Reviewing a helical minibinder against a bacterial ferritin-like protein

The starting design was a 69-residue minibinder, modelled with two helices against a bacterial ferritin-like domain-containing protein. All structures and binding effects described here were computed, and none was measured.

Target: MESMRDLLEHEIQDLYSVESQILEALPTMIENATDPSLRDALEDHLDATEDQKARLEEIAESLEFDVDGEKCKGMAGILKEGSESVKDAEEGAIRDAVIIASAQKVEHYEMAGYGTARSLARLLGETEAAERLEETLDEEKEADRLLTEIAESEVNRQAAAE

Starting design: SPLRRNIAFARRVLLELLGAIDAYLAGDTSDETVDAVERLAARYQRRLRRVERAAEWERRRRLRRRRNQ

Backbone model:
């Protein structure tokens, strides 16, 4: 990697792998989720991820490089640990908590990646690309906030049941 | 298009929300129905924010094309 432009292209390729892996993993997470609000959030995330993957394709086309790159090992590890923890968790509230924990790690990994790519695009004067990367970054921040609210609502329901 | 897809999804959630509202107004005031109304209203608000962002992006793209032509 020899330039900031090469680094931007690499980060976008990595994010494309990230989005592709999330699209493959989300249906199973949805099937394992019990709480209706959690299922809604995961379904919304699946739809949003399709848009986010398409945005990366458009950015790469605009910047004239191939969006495909090497598989992101970081996301593969997060998803593998999440899948194993979900399978090990008792169905219901405990499994939901495990799903939320895994999903929030995914969101934070994405926030780091999109934040980096946006900063590089700004540095390079790629204003349009930066705005689209920021759009996705904002979506990931909102998804994380929603998962926190769902997790805290579950704690409140548990407290009320006592 | 991204805008069209987001509008279609928002419409789908709106219809679900209306269904829950109709159930409540018809006499089903159970905790389950109230919870569904609250959940779907919050979901619909999130879908609208996505529509707004998609519309703004489409507007910016159209303006850029006009300047570059």
């Amino acid at each position: 990697m020899e330039s900031m432009r090469d680094l931007l292209e690499h980060e976008i390729q990595d994010l494309y792998s990230v989005e592709s892996q999330i699209l493959e993993a989300l249906p199973t997470m949805i099937e394992n989720a019990t709480d209706p609000s959690l299922r809604d959030a995961l379904e919304d995330h699946l739809d949003a991820t399709e848009d986010q993957k398409a945005r990366l394709e458009e950015i790469a086309e605009s910047l004239e490089f191939d969006v495909d790159g090497e598989k992101c090992k970081g996301m593969a590890g997060i998803l593998k640990e999440g899948s194993e923890s979900v399978k090990d968790a008792e169905e219901g509230a405990i499994r939901d908590a495990v799903i939320i924990a895994s999903a929030q790690k995914v969101e934070h990994y994405e926030m780091a990646g999109y934040g980096t790519a946006r900063s590089l695009a700004r540095l390079l004067g790629e204003t349009e690309a930066a705005e689209r990367l920021e759009e996705t970054l904002d979506e990931e921040k909102e998804a994380d906030r929603l998962l926190t609210e769902i997790a805290e609502s579950e704690v409140n329901r548990q407290a009320a049941a006592e | 298009s991204p805008l069209r897809r987001n509008i279609a999804f928002a419409r789908r959630v709106l219809l679900e929300l209306l269904g829950a509202i109709d159930a409540y107004l018809a006499g089903d005031t159970s905790d389950e129905t109230v919870d569904a109304v609250e959940r779907l209203a919050a979901r619909y608000q999130r879908r609208l924010r996505r529509v707004e962002r998609a519309a703004e992006w489409e507007r910016r793209r159209r303006l850029r094309r006009r300047r570059n032509q």

The site was helical and rich in aspartate and glutamate. The binder's first helix brought R5, N6 and F9 to the patch around target D47, E50 and D51. Its second helix ran a line of arginines from target D40 and D44 past E139 and E142 to E128, with binder W57 resting against target E131 and R132.

The first candidate, R64V, left computed binding about the same. Valine gave up the second-helix arginine's salt bridge to target E128, and binder R49 lost its bridge to target E142. Both pairings appeared dispensable, and the start remained the working design.

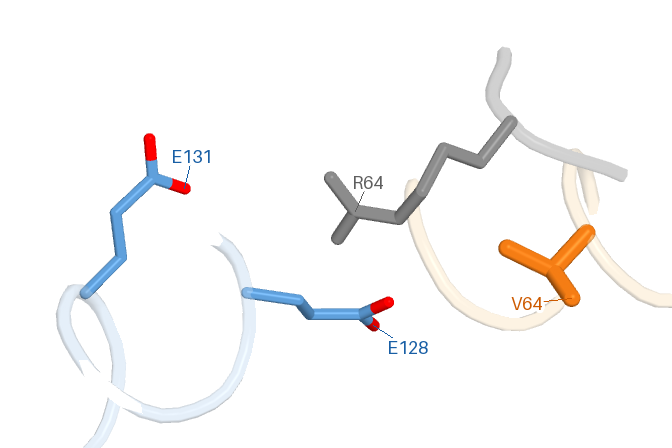
R64V near target E128 and E131, with the old side chain gray, the new one orange and target residues blue. These views use one predicted model apiece and draw its polar contacts as dashes; a bond that most other predictions lack is treated as absent in the text.

With R43S+R49Y+R53D, computed binding went down sharply, and the model could not place the binder reliably. These second-helix arginines had bridged to target D40, E43, D44, E139 and E142. Removing their positive charge while adding an aspartate probably suited the acidic surface poorly, though no one substitution could be blamed.

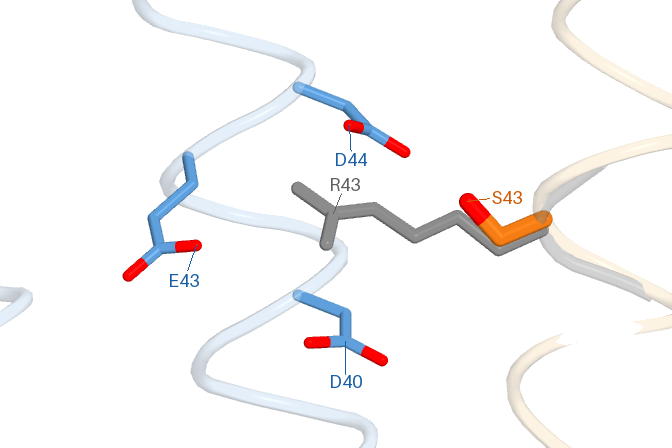
R43S, with the variant laid onto the earlier design's pose, beside target D40, E43 and D44.

R49S alone made no real difference to computed binding and was not kept. The arginine had paired with target E142 but also sat near target R145, whereas serine made no lasting contact. The lost attraction and the relieved repulsion may have cancelled.

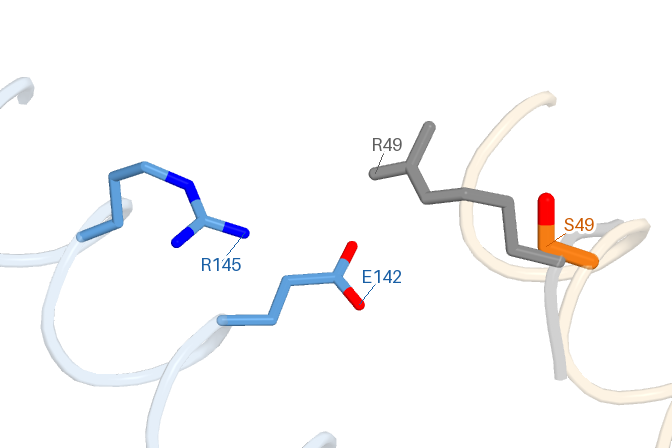
R49S beside target E142 and R145.

F9R raised computed binding and became the working design. Phenylalanine had simply leaned on target D47. Arginine kept that contact and added salt bridges to target D47, E50 and D51, a plausibly better match for clustered carboxylates than an uncharged ring. Binder R5 gave up its bridges to target D47 and E50, and binder N6 its hydrogen bond to target D51, while binder R50 gained a bridge to target E142.

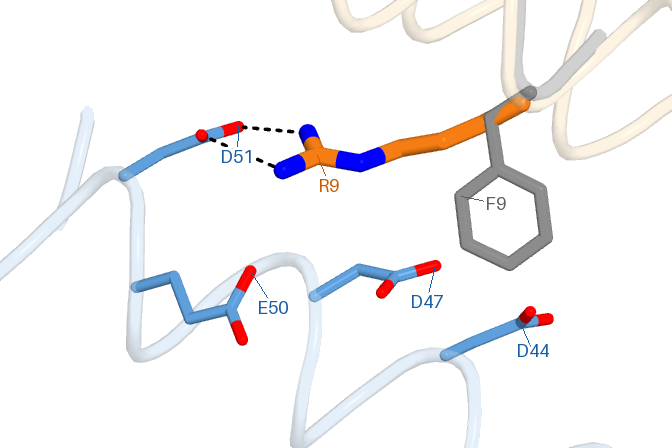
F9R with target D44, D47, E50 and D51.

Computed binding went up greatly with P2E+D31R+R61H, and all three were carried forward with F9R. Where proline had made no steady contact at the start of the first helix, glutamate bridged to target R55 and R132, despite lying near the like-charged target D51 and E135. Position 31 stayed off the interface, while histidine at 61 removed a positive charge near target R132 and only grazed target E128. Binder N6 regained its hydrogen bond, and binder R9 gained one to the backbone of target D47. This candidate alone could not divide the credit.

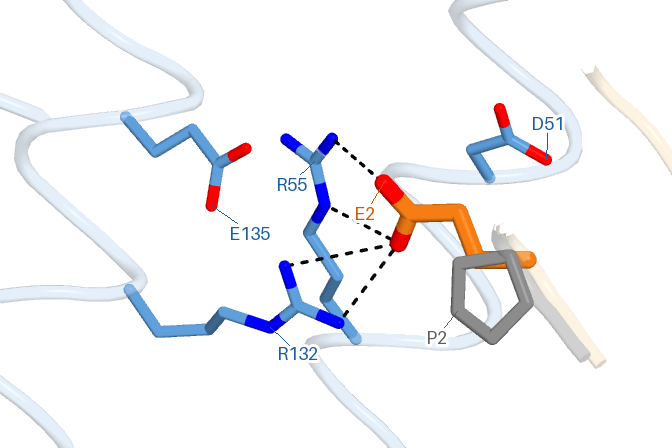
P2E among target D51, R55, R132 and E135.

R47Q left computed binding essentially level and was not adopted. Glutamine lost the arginine's contact and salt bridge with target D44, and binder R50 let go of target E139 and E142. Binder R43 and R46 also paired with target D44, which may have made R47 redundant.

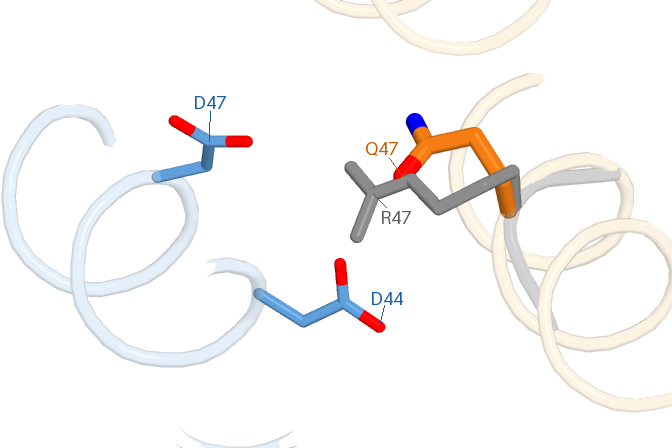
R47Q near target D44 and D47.

E2A sent computed binding far down. Alanine made no steady contact, so the bridges to target R55 and R132 disappeared, as did binder R9's backbone hydrogen bond. Since positions 31 and 61 were unchanged, this showed that the working design depended on E2, probably because its carboxylate complemented a basic spot on an otherwise acidic face.

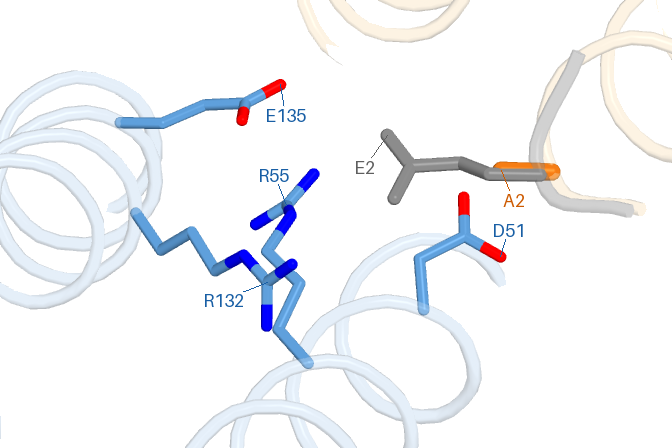
E2A with target D51, R55, R132 and E135.

Computed binding also went down with R39P. The arginine had lain along target P36, S37 and D40 and formed a salt bridge with D40, and proline kept none of this. Proline also lacks a backbone hydrogen-bond donor, so strain in the second helix may have added to the cost.

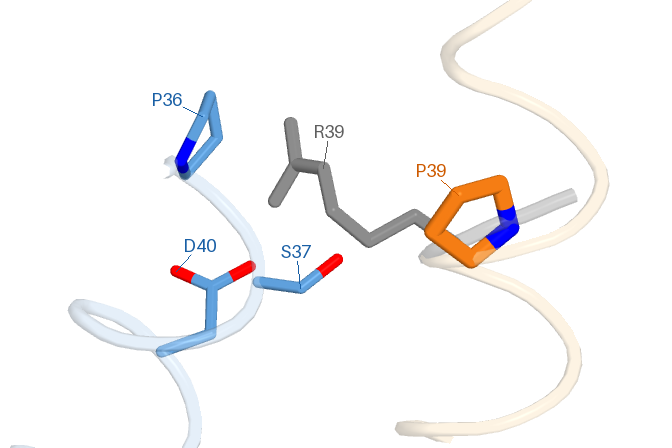
R39P next to target P36, S37 and D40.

R5Y lowered computed binding by a large margin. Tyrosine exchanged the salt bridge to target D51 for hydrogen bonds to target D47 and E50. Binder R9, one helical turn away, lost its bridges to target E50 and D51 and its backbone hydrogen bond. The neutral ring seemed to unsettle the surrounding charged network.

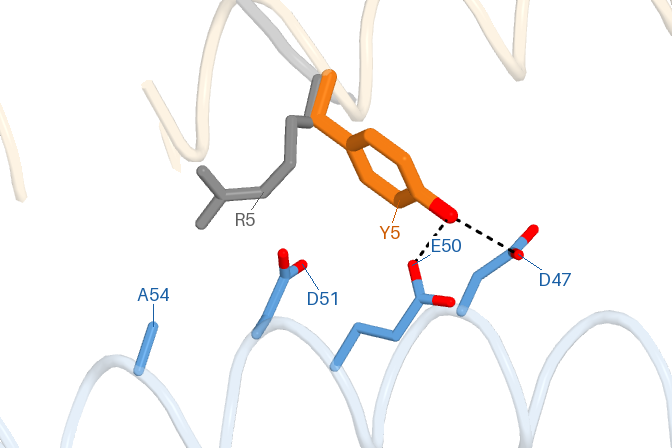
R5Y with target D47, E50, D51 and A54.

The candidate R46L+R53Y+W57E produced a steep fall in computed binding. Leucine still touched target D44 but lost the salt bridge and the contact with target L146. Tyrosine lay against target E135 instead of bridging to target E142. Glutamate only brushed target R132, where tryptophan had covered target E128 and R132. Lost charge and lost surface could both have mattered, and their shares were not separable.

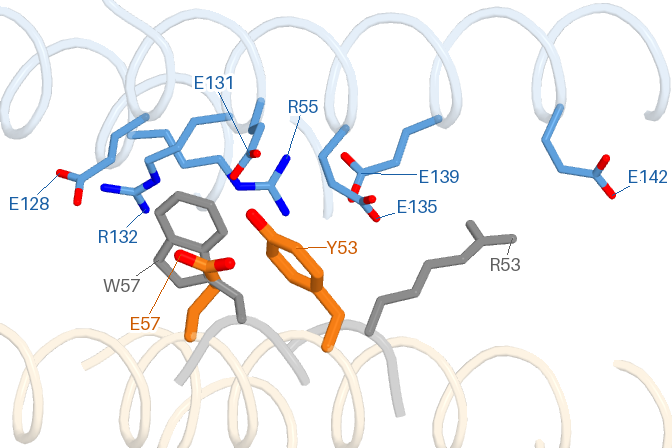
W57E and R53Y with target R55, E128, E131, R132, E135, E139 and E142.

Computed binding held steady with R50Q, and the working design stayed as it was. The arginine had rested on target E139 and bridged to target E142, while glutamine hydrogen-bonded to E139. That bond, together with binder R53's pairing with target E142, may have been enough.

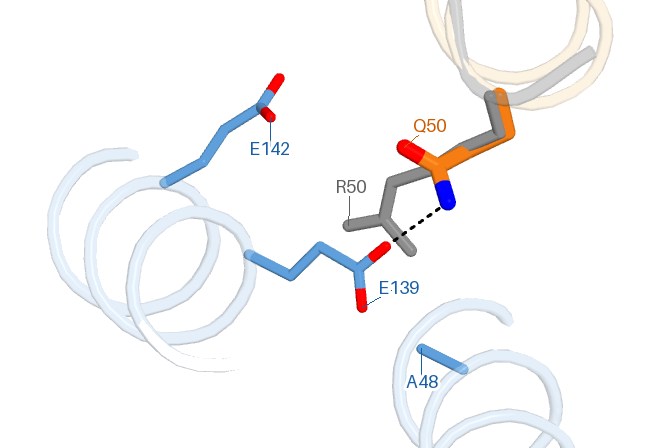
R50Q near target A48, E139 and E142.

R46K brought computed binding down even though it preserved the charge. Arginine had bridged to target D44 and lain against target L146, but lysine made only glancing contact with these and target E142. The position apparently needed arginine's reach or its broad guanidinium group.

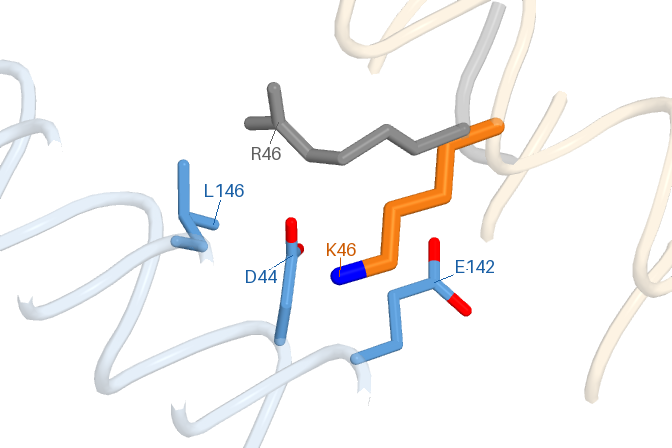
R46K with target D44, E142 and L146.

With R43A, computed binding dropped. The arginine had bridged to target D40, E43 and D44, whereas alanine scarcely reached D40, and binder R50 lost its contacts too. This suggested that removing R43 had contributed to the earlier loss with R43S+R49Y+R53D.

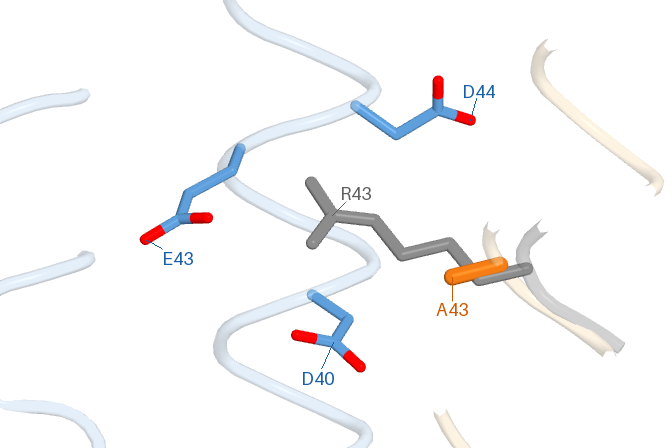
R43A facing target D40, E43 and D44.

R9H reduced computed binding. Histidine still touched and hydrogen-bonded to target D47 but formed no salt bridges, and binder R50 shifted from target E139 and E142 toward target D51 and R55. Like the original phenylalanine, a shorter, largely neutral ring seemed unable to serve the whole acidic cluster.

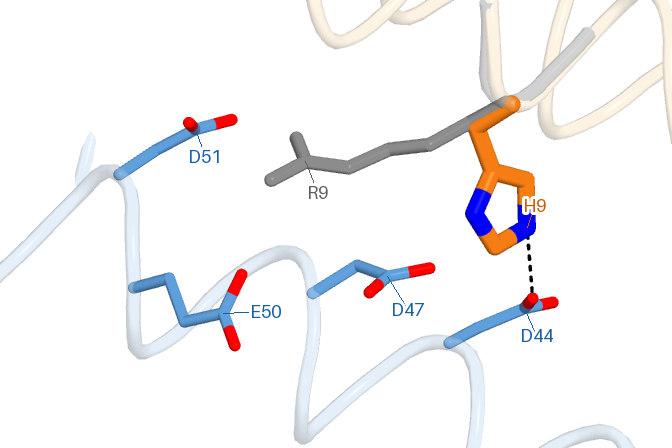
R9H with target D44, D47, E50 and D51.

Computed binding went down with N6R. Arginine replaced the asparagine's hydrogen bond to target D51 with salt bridges to target D51 and E139, but it came close to target R55, and binder R9 lost its backbone hydrogen bond. Repulsion or crowding probably outweighed the new pairings.

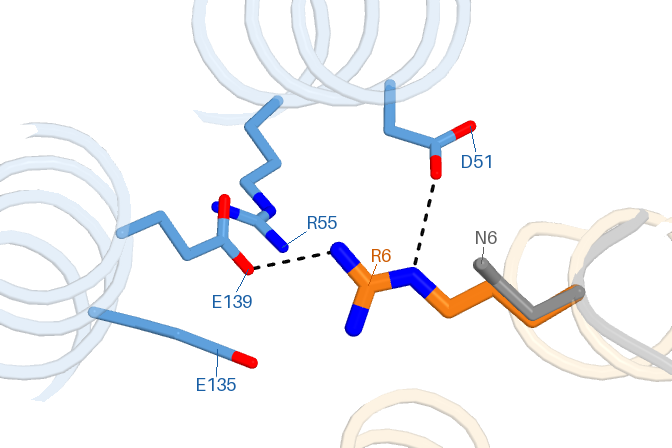
N6R among target D51, R55, E135 and E139.

R46Q lowered computed binding as well. Glutamine only skimmed target D44 and E142, losing the salt bridge and the contact with target L146. Leucine and lysine had lost the same interactions, which pointed to a need for arginine's charge and shape together.

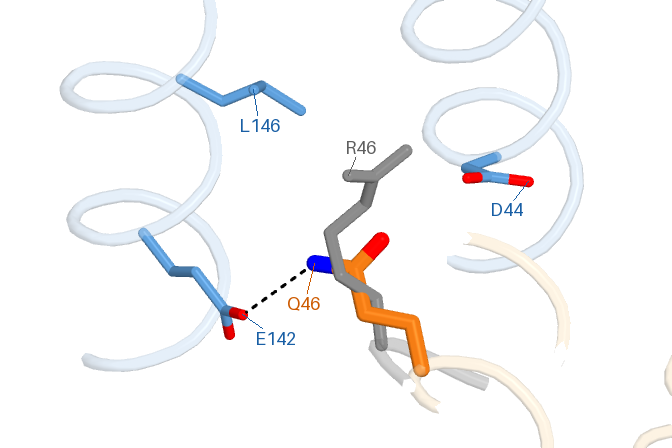
R46Q with target D44, E142 and L146.

The best design overall carried P2E+F9R+D31R+R61H. Its computed binding was far above that of the start, and its interface was predicted with confidence.

Final design: SELRRNIARARRVLLELLGAIDAYLAGDTSRETVDAVERLAARYQRRLRRVERAAEWERRHRLRRRRNQ

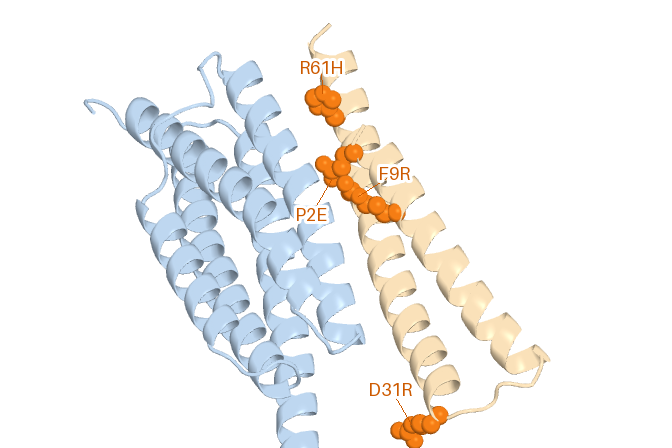
The final complex, with the target pale blue, the binder pale orange and side chains that differ from the start as orange spheres.

For this target, the predictions favor a largely positive binder face with a well-placed negative charge. On the first helix, they favor glutamate at 2 for target R55 and R132, arginines at 5 and 9 for the cluster of target D47, E50 and D51, and the smaller, neutral asparagine at 6. On the second, they favor arginines at 39, 43 and 46 across target D40, E43 and D44, with R46 also reaching target L146. Binder R53 and W57 are reasonable to retain, although neither was changed alone, and the separate value of binder R31 and H61 is unknown. Binder positions 47, 49, 50 and 64 each tolerated a neutral replacement. The predictions argue against removing the acid at 2, placing rings at 5 or 9, putting proline at 39, shortening the arginines at 43 or 46, even to lysine at 46, and adding positive charge at 6 beside target R55.